Side-chain substitutions in a nanobody against a Pedobacter DUF6624 protein

The starting design is a nanobody modelled against a DUF6624 domain-containing protein from Pedobacter, where it lies across several helices and the edge of a strand.

Target sequence: MKISLFFLLSFIALNSFGQSKINSALAKSINMMFEEDQKWRAEYNKINFGEKSDYDEPTVNKMLAETDSGNLILAKKIILKYGFPGYNLVGTEASNQFWSIIQHCDDDLILQKKALFLMDKEVKRKNASASNNAMLRDRILVSEGKKQIYGTQVRYNVELKKSQPFPITDPENVDIRRKSVGLTTLAEYLKLFNR

Starting nanobody: QVQLVESGGGSAQPGGSLRLSCAVSGSKYMIIDAGWFRQAPGKQRELVARINLYSGITNYADSVKGRFTISRDNGWNTVYLQSNSLKPEDSAVYYCNVDARDTYLDLYVEYWGQGTQVTVSS

Residues are numbered sequentially along each chain, not by an antibody scheme. All structures and binding effects here are computed, so they are plausible estimates rather than measurements.

CDR3 supplies most of the interface. Its D99, R101 and D106 form salt bridges with target R155, D106 and R139, respectively. Its Y104 and L105 rest against the helix bearing target Y44, while its Y108 and E110 pair with the backbone of target Y156. CDR1 reaches target N48, and CDR2 sits by target S143 and E144. Each round alters the baseline, the best design so far.

Round 1 makes S55→K/L105→I. Binder S55 grazes target E144, and L105 lies against target Y44 and N45. The variant is predicted to underperform the baseline in binding. It has no reliable pose, so neither substitution can be singled out.

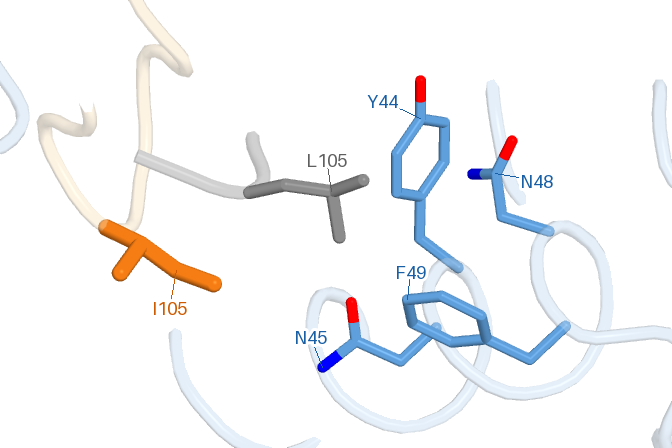
L105→I overlaid on the earlier pose near target Y44 and N45, with the old side chain gray, the new one orange and target residues blue. Each close-up shows one of several predicted models, with close polar atoms joined by dashes; the text follows the consensus of the predictions, so the two can differ.

Round 2 combines Y54→L/R101→S. Binder Y54 contacts target L109, and R101 pairs with target D106. The combination is predicted to be detrimental to binding. The binder cannot be placed with confidence, but losing the arginine's charge is a plausible cause.

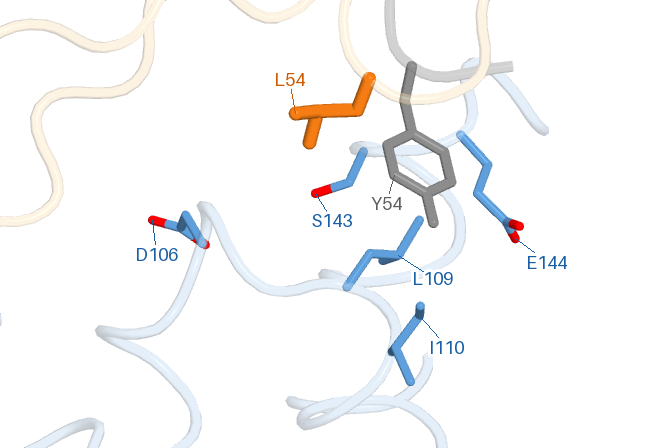
Y54→L near target L109, S143 and E144.

Round 3 tries D99→E/Y104→Q. Binder D99 meets target R155 and F166, while the Y104 ring leans on target Y44 and L64. The complex is expected to form less readily. With no dependable pose, contacts cannot explain why.

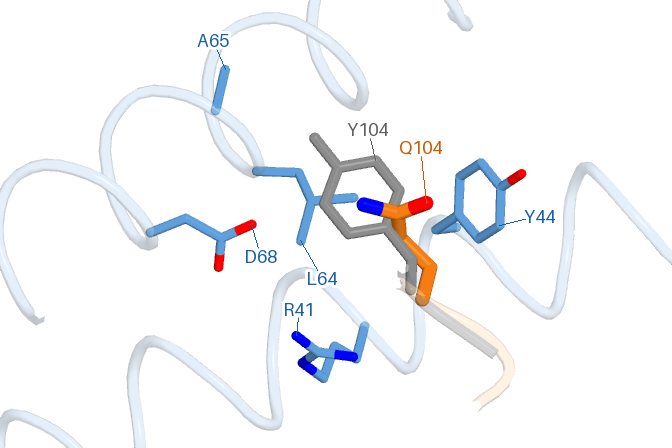
Y104→Q near target R41, Y44 and L64.

Round 4 makes Y54→L alone, replacing the ring beside target L109. Predicted binding holds steady, and the baseline is kept. Leucine touches target L109 and S143, so the ring appears dispensable. This points to R101→S as the likelier liability in round 2.

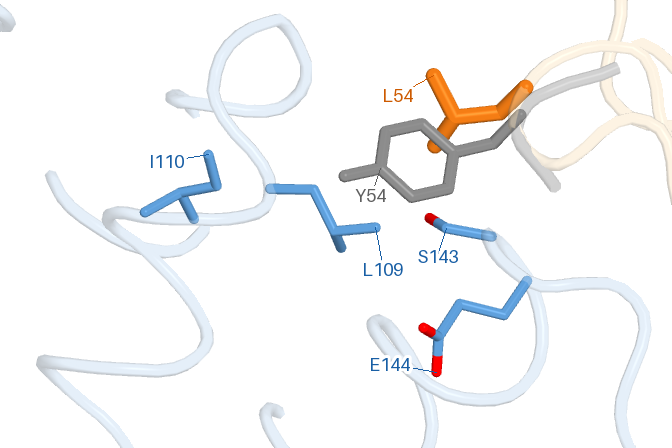
Y54→L beside target L109, I110 and S143.

Round 5 introduces D102→I/E110→I. Binder D102 brushes target Y44, while E110 lies along target R155 and hydrogen-bonds to N157. In the prediction, this variant binds less well than the baseline. Its placement is uncertain, though trading two carboxylates for hydrocarbon may suit these polar surroundings poorly.

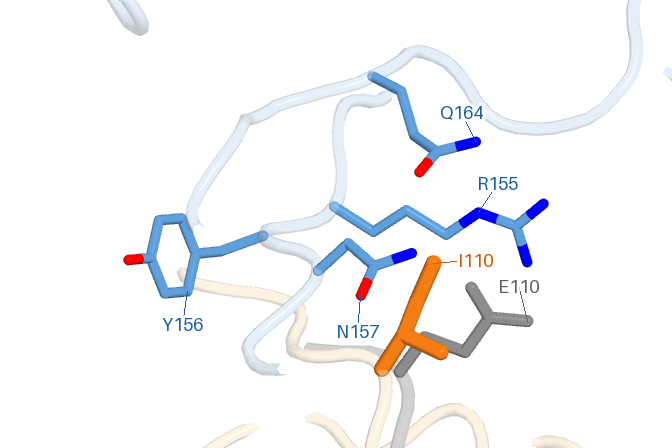
E110→I beside target R155, Y156 and N157.

Round 6 pairs Y54→F/Y108→G. Binder Y54 meets target L109, and Y108 covers target R155 and F166 while hydrogen-bonding to Q153. The pair is predicted to harm binding, and no trustworthy pose emerges. Since position 54 tolerates leucine, suspicion falls on glycine, which removes packing and may loosen the paired backbone.

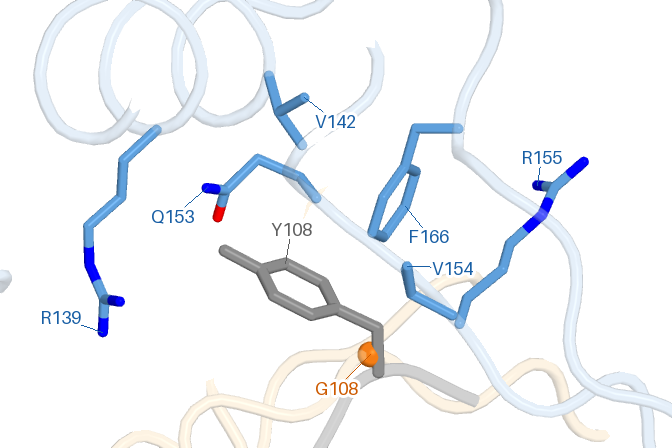
Y108→G among target Q153, R155 and F166.

Round 7 makes K28→R/Y54→R. Binder K28 hydrogen-bonds to target N48, and Y54 rests on target L109. The complex is predicted to form more readily, and this variant becomes the baseline. R28 keeps the hydrogen bond and adds packing against target Y44. R54 still touches L109 and gains hydrogen bonds to target S143 and the backbone of target D106. Arginine's reach and multiple donors probably help, though the two contributions cannot be separated here.

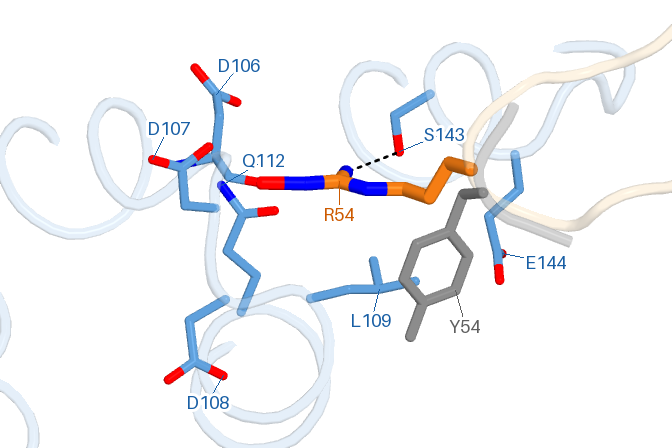
Y54→R near target D106, L109 and S143.

Round 8 applies Y104→G/L105→S. Binder Y104 contacts target Y44 and L64, and L105 contacts target Y44, N45 and N48. Modelled binding improves, and both substitutions are carried forward. Most of that packing disappears, but G104 retains a backbone hydrogen bond to target R41, and binder T103 gains one. Binder R28 now reaches target N61, and I32 reaches target V142, while R101 loses packing against target D106 but keeps the salt bridge. A smaller, more flexible loop tip may let the surrounding residues settle better.

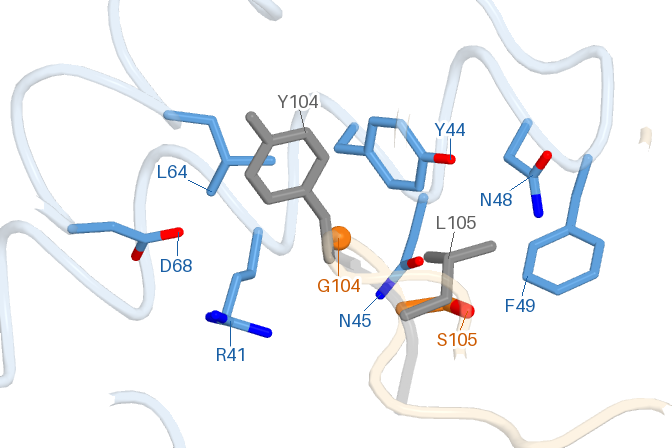
Y104→G/L105→S beside target R41, Y44, N45 and L64.

Round 9 tests R101→Q alone. The binder's arginine bridges to target D106 and lies against target R139, despite their like charges. The variant is predicted to fall far short of the baseline in binding, with no reliable pose. Neutral glutamine cannot form the salt bridge, which suggests that this attraction outweighs any repulsion from R139.

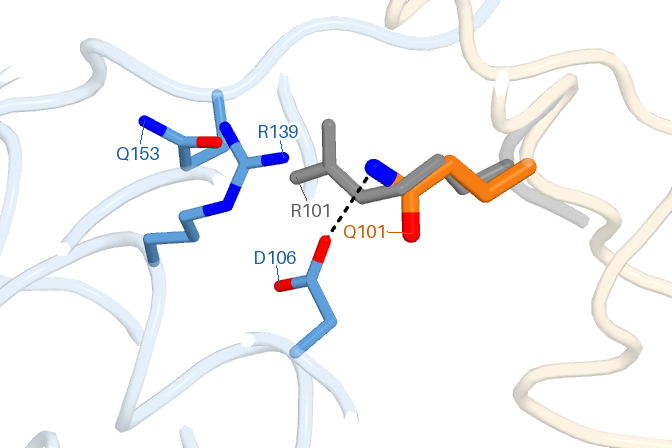
R101→Q near target D106, R139 and Q153.

Round 10 makes R28→S/R54→H. Binder R28 lies against target Y44 and N61, while R54 touches target S143 and bonds to the backbone of target D106. The predicted effect on binding is unfavorable. Serine keeps only Y44, and histidine touches target L109 and S143 without the backbone bond. Shorter reach at either position could account for the decline.

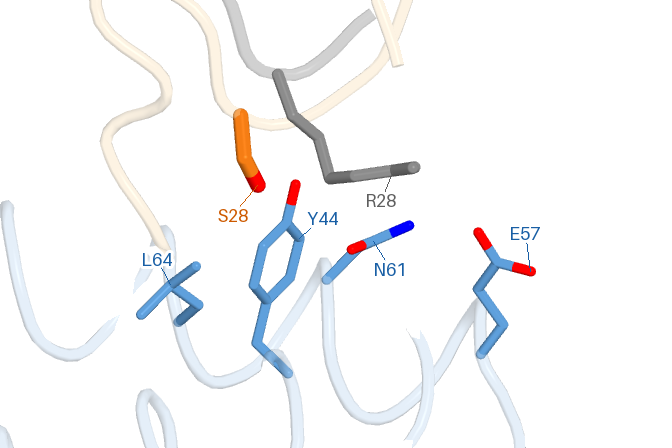
R28→S near target Y44, N61 and L64.

Round 11 tries M30→F/I57→V. Binder M30 rests on target D106, and I57 just reaches target E144. The complex is computed to form less readily. Phenylalanine keeps the D106 contact, while valine has no consistent partner. These small differences do not clearly explain the result.

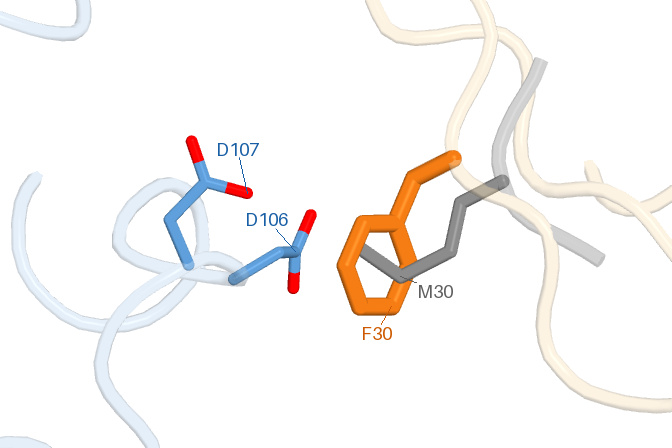
M30→F beside target D106 and D107.

Round 12 introduces R28→F/S105→Y. Binder R28 contacts target Y44 and N61, and S105 skims target Y44 and N45. Predicted binding declines sharply, and the binder has no convincing placement. Tyrosine may crowd the loop tip, or phenylalanine may be a poor substitute for a flexible, charged side chain.

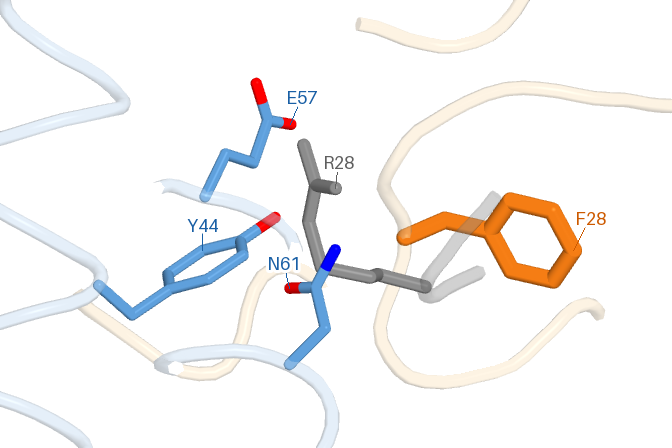
R28→F near target Y44, E57 and N61.

Round 13 combines R28→K/R101→S. Binder R28 spans target Y44 and N61, and R101 pairs with target D106. This binder is expected to underperform the baseline. Lysine only grazes Y44, serine loses the salt bridge, and binder G104 loses its bond to target R41. New contacts from binder L107 to target F193 and from binder Y108 to target V154 apparently fail to compensate.

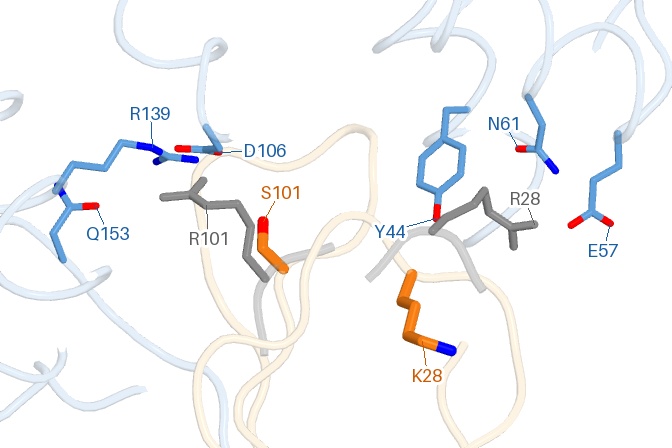
R28→K/R101→S with target Y44, N61, D106 and R139.

Round 14 makes Y108→N. The binder's tyrosine lies over target Q153, V154, R155 and F166, and hydrogen-bonds to Q153. The substitution is predicted to benefit binding and joins the baseline. Asparagine gives up Q153 but bonds to the backbone of V154, keeping the contacts with R155 and F166 and the pairing with target Y156. Binder I32 loses contact with target S143. A short amide seems well suited to this strand edge, offering a side-chain hydrogen bond and packing that glycine cannot.

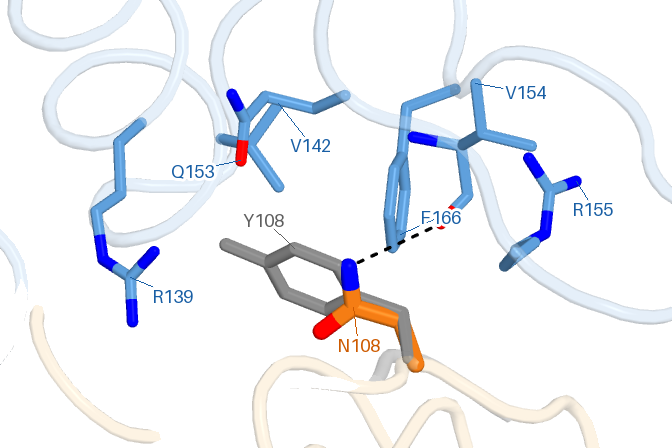
Y108→N among target V154, R155 and F166.

Round 15 tests S55→H. The binder's serine now sits against target E144 and hydrogen-bonds to its backbone. The complex is predicted to form less readily, so serine stays. Histidine still touches and bonds to E144, but the backbone bond is lost, suggesting that the small hydroxyl has the better geometry.

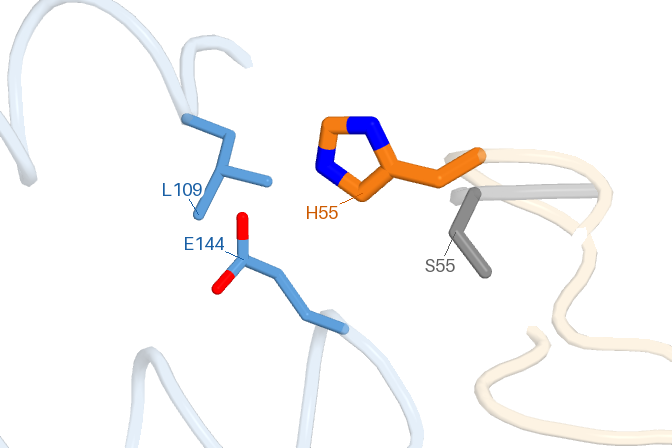
S55→H near target L109 and E144.

The best design overall comes from round 14 and carries K28→R/Y54→R/Y104→G/L105→S/Y108→N. Its predicted binding is far better than that of the starting design, with moderate confidence in the modelled interface.

Final nanobody: QVQLVESGGGSAQPGGSLRLSCAVSGSRYMIIDAGWFRQAPGKQRELVARINLRSGITNYADSVKGRFTISRDNGWNTVYLQSNSLKPEDSAVYYCNVDARDTGSDLNVEYWGQGTQVTVSS

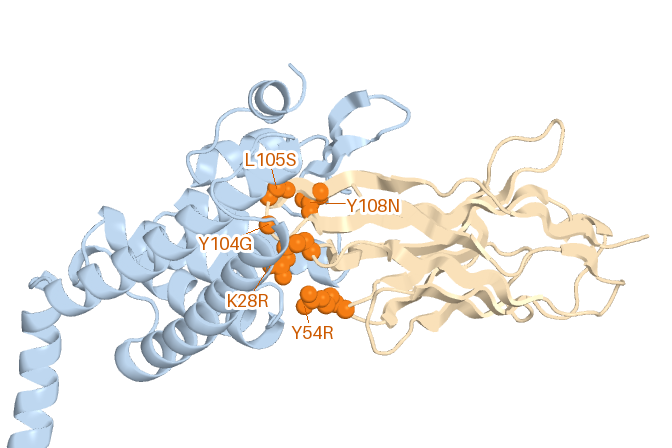
The final complex, with the target pale blue, the binder pale orange and side chains that differ from the start as orange spheres.

Against this target, the predictions favor a CDR3 with complementary charges. The clearest case is binder R101 opposite target D106, accompanied by binder D99 and D106 opposite target R155 and R139. Binder positions 108 and 110 pair with the backbone of target Y156, with asparagine preferred at 108 and glutamate retained at 110. Outside CDR3, the favored combination is arginine at 28 against target Y44, arginine at 54 reaching the backbone of target D106, and serine at 55 against target E144. At the CDR3 tip, glycine and serine together are preferred at 104 and 105, where the loop backbone engages target R41.

The predictions argue against neutralizing binder position 101 or placing histidine at 55. Less directly, since the evidence comes from paired substitutions, they discourage shortening the arginines at 28 and 54, adding aromatic bulk at 28 and 105, placing glycine at 108, or making 102 and 110 hydrophobic.